# An antibody Fv against general stress protein CsbD from Emticicia

Target sequence: MNREQLKEEWKVQKSKLLKKFSVLTEDDLFFREGHKDEMLERLQLILGKNKEELIMVFDAINQKQAKA

Starting Fv, numbered sequentially along each chain: VH: EVQLVESGGGLVQPGGSLRLSCSASGFTFNIHSMHWVRQVPGKGLVWISFTNGYGSSTAYADSVRGRFIISRDNAKNTLYLEMNNLRGEDTAVYYCARDLWGGLDWGQGTLVTVSS VL: DIQLTQSPDSLAVSLGERATINCKSSQSLFRVFLLSNSLNWYQQRPGQPPRLLIHWASTRASGVPDRFSGSGFGTDFTLTITSLQAEDVAIYYCQQDYSIPFTFGQGTKLEIK

All structures and effects on binding here are a model's predictions, not measurements.

## CDR-H1, CDR-H2 and the light-chain loops

The first step changes heavy-chain I to F at position 31 and light-chain F to G at position 33. The variant is predicted to bind as well as the template, our best design so far, which here is the starting Fv. Heavy-chain F31 keeps the backbone hydrogen bond to target Q44 and now lies against Q44 as well as L45. Light-chain G33 trades packing against target I55 and F58 for a backbone bond to Q13, while light-chain L34 takes over at F58. Gains and losses may cancel, and the template stays.

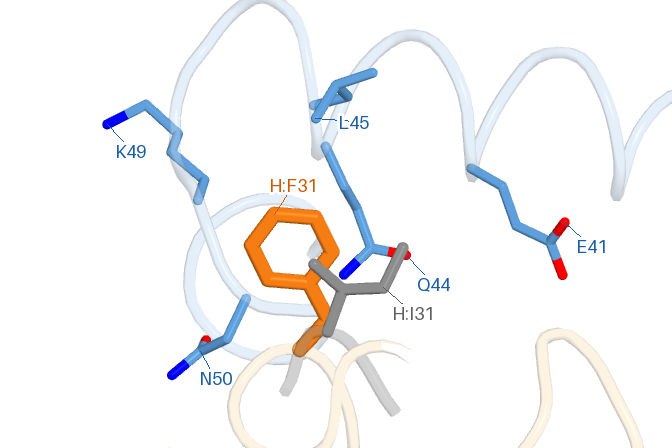
Heavy-chain I to F at position 31 near target Q44 and L45, with the old side chain gray, the new one orange and target residues blue. Dashes in these pictures mark polar contacts in a single prediction; a bond that most other predictions lack is treated as absent in the text.

With heavy-chain Y to L at position 54 and light-chain T to V at position 59, the modelled grip is about as tight. Leucine loses the tyrosine's contacts with target N50 and E53, including the hydrogen bond, while valine touches target G34 as threonine did. The tyrosine seems dispensable, but neither change is kept.

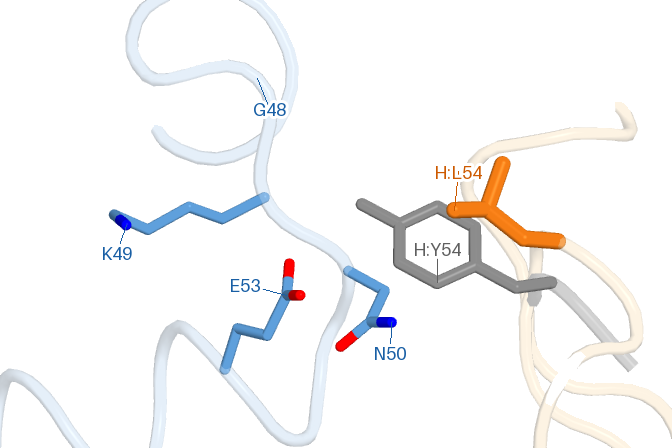
Heavy-chain Y to L at position 54, near target N50 and E53.

Next comes heavy-chain Y to R at position 54 alone, and predicted affinity is maintained. Arginine forms a salt bridge with target E53 and hydrogen-bonds to the backbone of G48, apparently an even trade for the ring's contacts. The template stands.

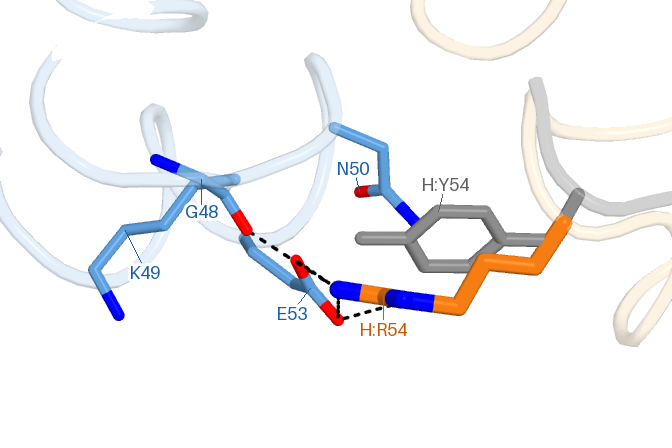
Heavy-chain Y to R at position 54, near target G48 and E53.

## CDR-H3 and the loops around it

With heavy-chain W to R at position 101, the Fv is expected to associate far less readily. The tryptophan lies among target D37, L40, Q44, K51, L54 and I55 and hydrogen-bonds to Q44. The arginine variant cannot be placed reliably, so I can only infer that a flexible cation suits this partly hydrophobic site poorly.

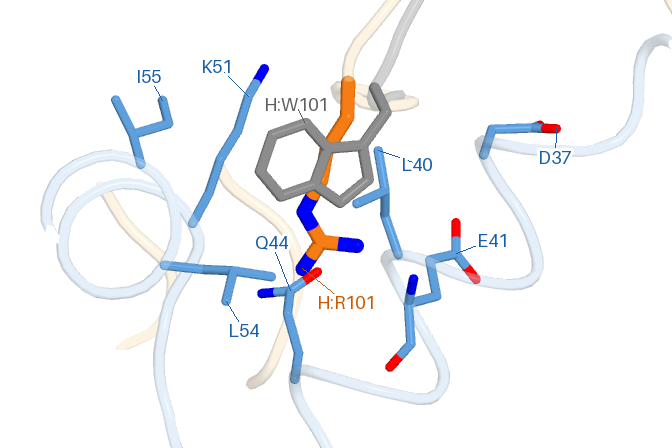
Heavy-chain W to R at position 101, laid onto the earlier design's pose among target L40, Q44, K51, L54 and I55.

Combining heavy-chain Y to R at position 54 with light-chain F to G at position 33 is predicted to give stronger binding. The arginine pairs with target E53, the glycine backbone bonds to target Q13, and light-chain L34 again reaches target F58. Heavy-chain I31 also picks up target E41. Each change appeared earlier in a variant with no gain, so the benefit may need both. This becomes the template.

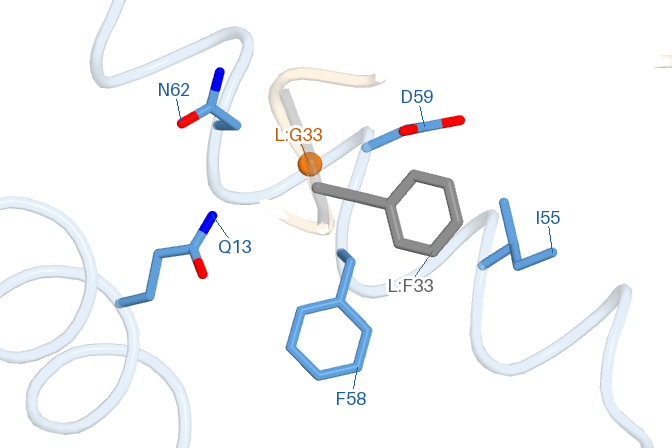
Light-chain F to G at position 33, near target Q13, I55 and F58.

If the heavy chain takes R to S at position 54 and W to Y at position 101, predicted binding is far worse. Serine drops the salt bridge to target E53. Tyrosine still hydrogen-bonds to target Q44 but no longer reaches L54 or I55. I suspect the smaller ring, though this step cannot separate the two changes.

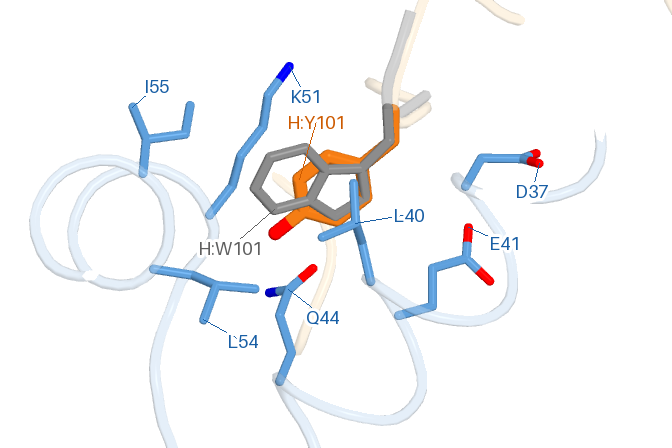
Heavy-chain W to Y at position 101, near target Q44, L54 and I55.

## CDR-L1 and the heavy-chain loops

The form with light-chain L to Y at position 35 grips less tightly in the model. Leucine nestles among target L6, E9, W10 and Q13, whereas tyrosine loses W10. A compact aliphatic side chain probably fits this helical surface better.

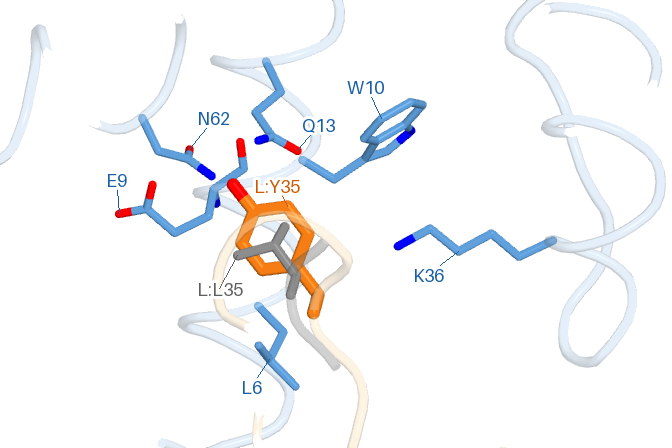
Light-chain L to Y at position 35, near target L6, E9, W10 and Q13.

The next step pairs heavy-chain G to Q at position 102 with light-chain L to E at position 35, and predicted affinity falls. Glutamine adds hydrogen bonds to target D37 and E41. Glutamate bonds to target Q13, but loses W10 and sits close to the like charge of E9. That repulsion and lost packing could outweigh the new bonds.

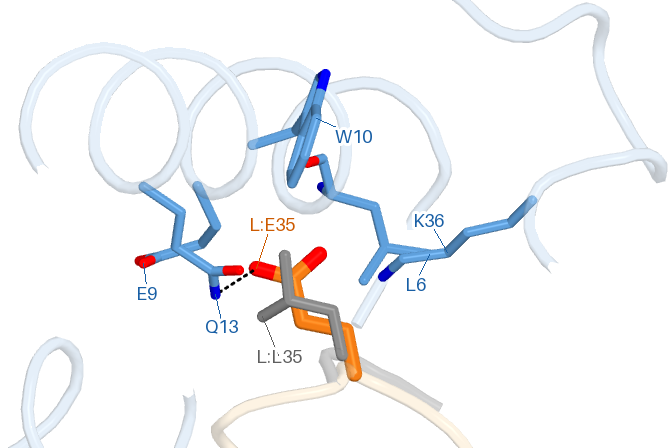
Light-chain L to E at position 35, near target E9, W10 and Q13.

With heavy-chain R to P at position 54 and D to N at position 99, the Fv is expected to associate less readily. The salt bridges to target E53 and K51, respectively, give way to glancing contacts. Lost charge pairing is a plausible cause, although proline may also strain CDR-H2.

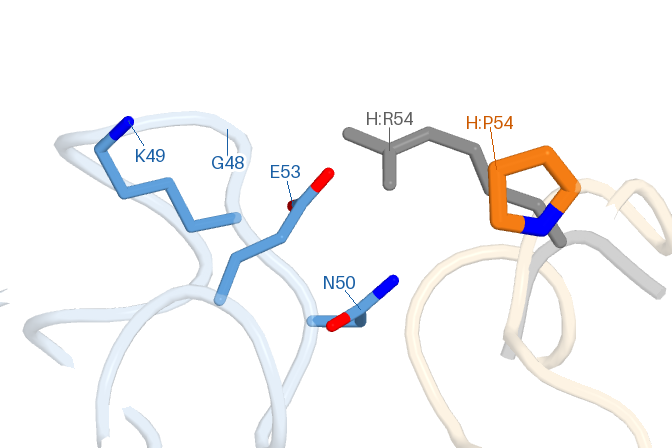
Heavy-chain R to P at position 54, near target N50 and E53.

Changing light-chain G back to F at position 33, along with L to F at position 34, is expected to weaken binding. Light-chain F33 regains target I55 and F58 but loses the backbone bond to Q13, and light-chain F34 contacts target L40 instead of F58. Light-chain L35 also loses target Q13, suggesting that adjacent rings shift the loop.

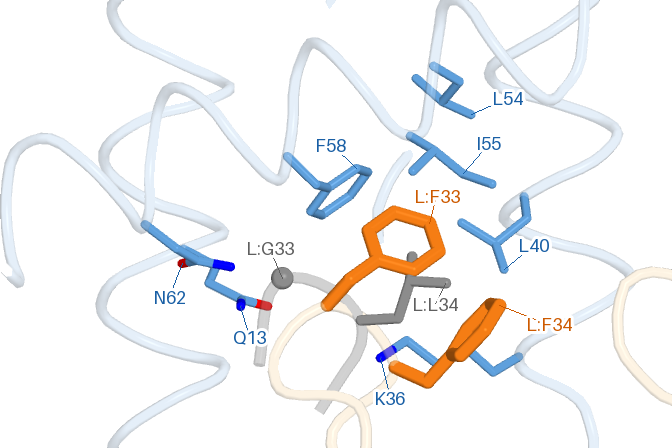
Light-chain G to F at position 33 and L to F at position 34, near target Q13, L40, I55 and F58.

If the heavy chain takes T to V at position 28 and W to V at position 101, the model has it binding worse. Heavy-chain V28 makes firmer contact with target L45, but V101 retains only target L40 and K51. A new salt bridge from heavy-chain R98 to target E41 may soften the loss. Every variant lacking the tryptophan has fared worse, which suggests its broad ring matters.

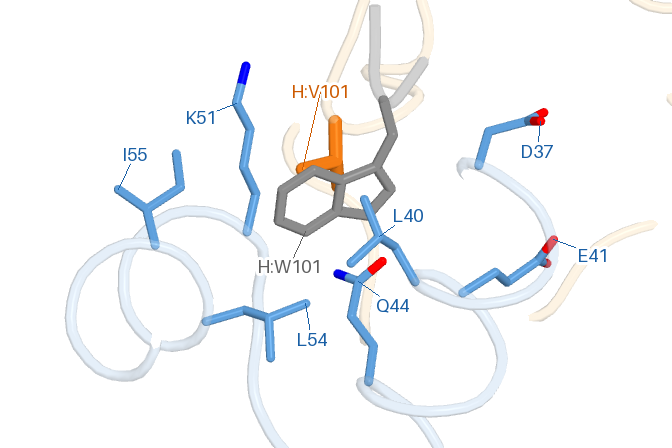
Heavy-chain W to V at position 101, near target L40 and K51.

The form with heavy-chain S to L at position 33 and light-chain G to W at position 33 has a far weaker predicted grip. In the template, the serine grazes target E52 and the glycine backbone bonds to target Q13. Either larger residue might crowd the interface, but the variant's placement is too uncertain to tell.

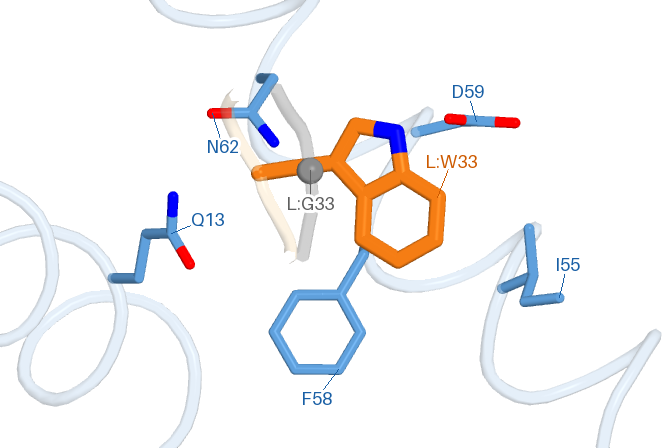
Light-chain G to W at position 33, near target Q13, I55 and F58.

Then comes light-chain F to L at position 30, and computed affinity drops. Phenylalanine rests against target L6, while leucine finds no lasting partner. Reach, and not hydrophobicity alone, seems to count here.

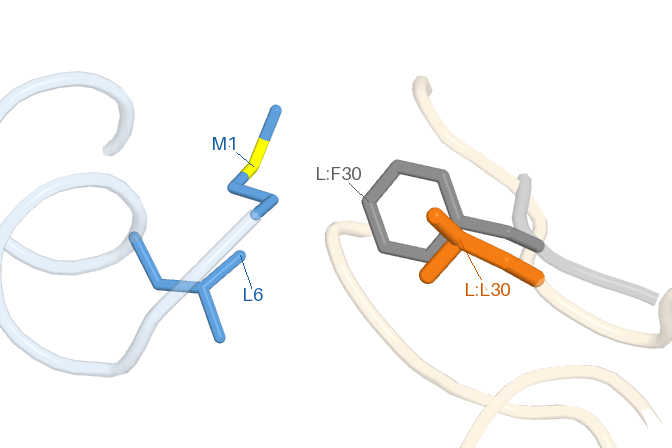
Light-chain F to L at position 30, near target M1 and L6.

## Around target D37

With heavy-chain G to N at position 102, the Fv is expected to associate more readily. Glycine had no consistent contact, whereas asparagine lies against target D37 and hydrogen-bonds to it, as an amide can with a carboxylate. This apparently outweighs heavy-chain I31 losing target E41 and its backbone bond to Q44. Glutamine reached D37 too, so its partner change may have masked a benefit. The asparagine joins the template.

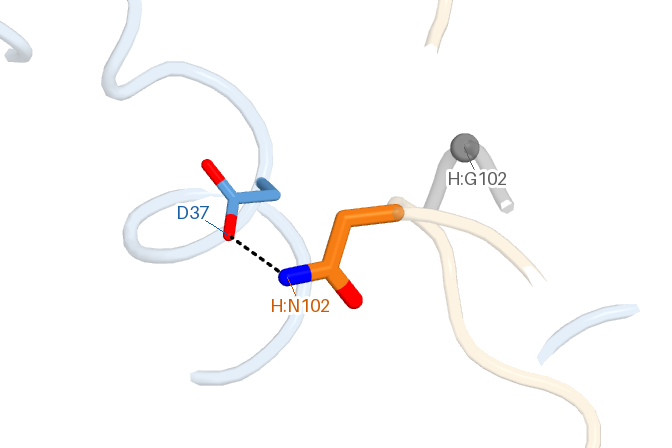
Heavy-chain G to N at position 102, beside target D37.

For light-chain W to Y at position 56, the predicted effect is weaker binding. Tryptophan spans target K36, D37 and L40, but tyrosine only brushes D37. The smaller ring presumably covers too little of this helix.

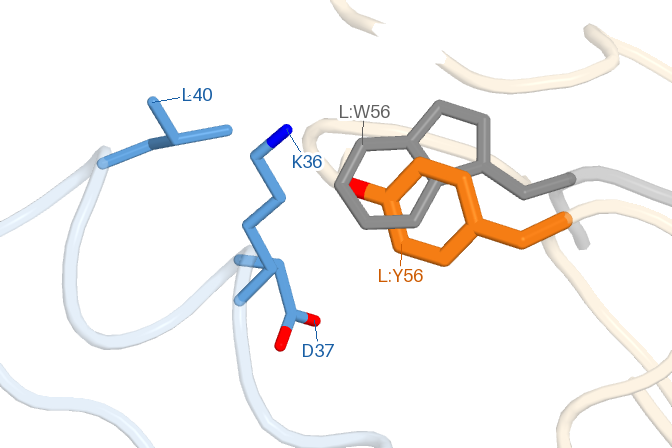
Light-chain W to Y at position 56, near target K36, D37 and L40.

## Along the target helices from E41 to D59

If the heavy chain takes I to F at position 31 and G to S at position 53, predicted binding improves. The isoleucine was by now only skimming the target, and phenylalanine settles against target E41, Q44 and L45. Serine adds a faint contact with target N50. The ring is the more visible gain, but it brought no net benefit in the first step and neither change is tested alone. Both enter the template.

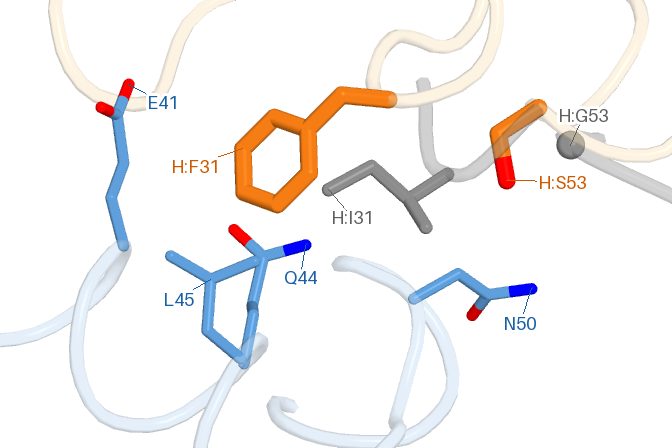
Heavy-chain I to F at position 31 and G to S at position 53, near target E41, Q44, L45 and N50.

The form with light-chain R to H at position 31 grips far less tightly in the model. Arginine lies along target I55 and forms a salt bridge with D59. Histidine, shorter and mostly neutral, hardly reaches either, so both length and charge probably matter. Heavy-chain F31 also loses target E41 and Q44, and the template stays.

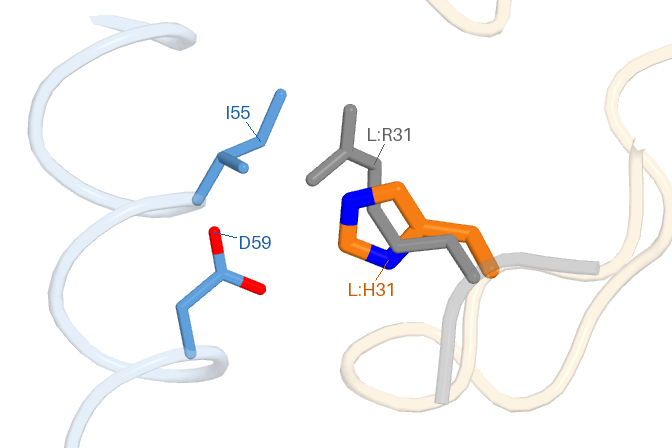
Light-chain R to H at position 31, near target I55 and D59.

## What this target wants

The best design carries heavy-chain F31, S53, R54 and N102 with light-chain G33. It is predicted to bind far better than the starting Fv, with a confidently modelled interface.

Final sequence: VH: EVQLVESGGGLVQPGGSLRLSCSASGFTFNFHSMHWVRQVPGKGLVWISFTNSRGSSTAYADSVRGRFIISRDNAKNTLYLEMNNLRGEDTAVYYCARDLWNGLDWGQGTLVTVSS VL: DIQLTQSPDSLAVSLGERATINCKSSQSLFRVGLLSNSLNWYQQRPGQPPRLLIHWASTRASGVPDRFSGSGFGTDFTLTITSLQAEDVAIYYCQQDYSIPFTFGQGTKLEIK

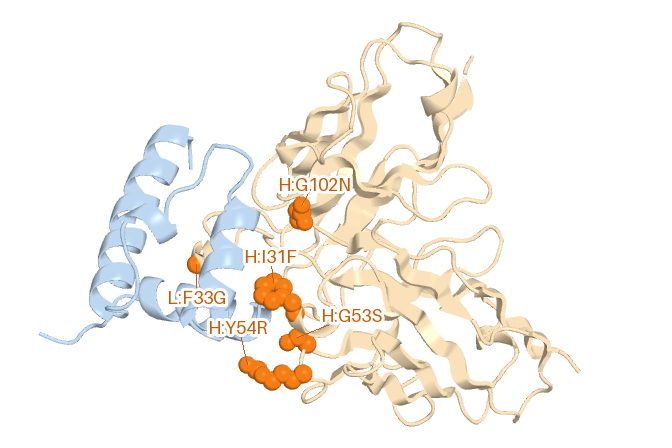
The final complex, with the target pale blue, the binder pale orange and side chains that differ from the start as orange spheres.

The predictions favor broad aromatic rings on the target's helices: heavy-chain W101 against target L40, L54 and I55, and light-chain W56 across target K36, D37 and L40. Near the target's N-terminus, they favor light-chain F30 against L6 and a compact leucine at light-chain position 35 against W10.

Among polar contacts, the clearest preferences are light-chain R31 paired with target D59 and heavy-chain N102 bonded to target D37. Support comes only from combined changes for heavy-chain D99 opposite target K51, heavy-chain R54 with light-chain G33, and heavy-chain F31 with S53.

The predictions argue against shrinking either tryptophan, putting a charge at heavy-chain position 101, or shortening light-chain F30 or R31. More tentatively, they disfavor an acid beside target E9 and added bulk at light-chain positions 33 to 35.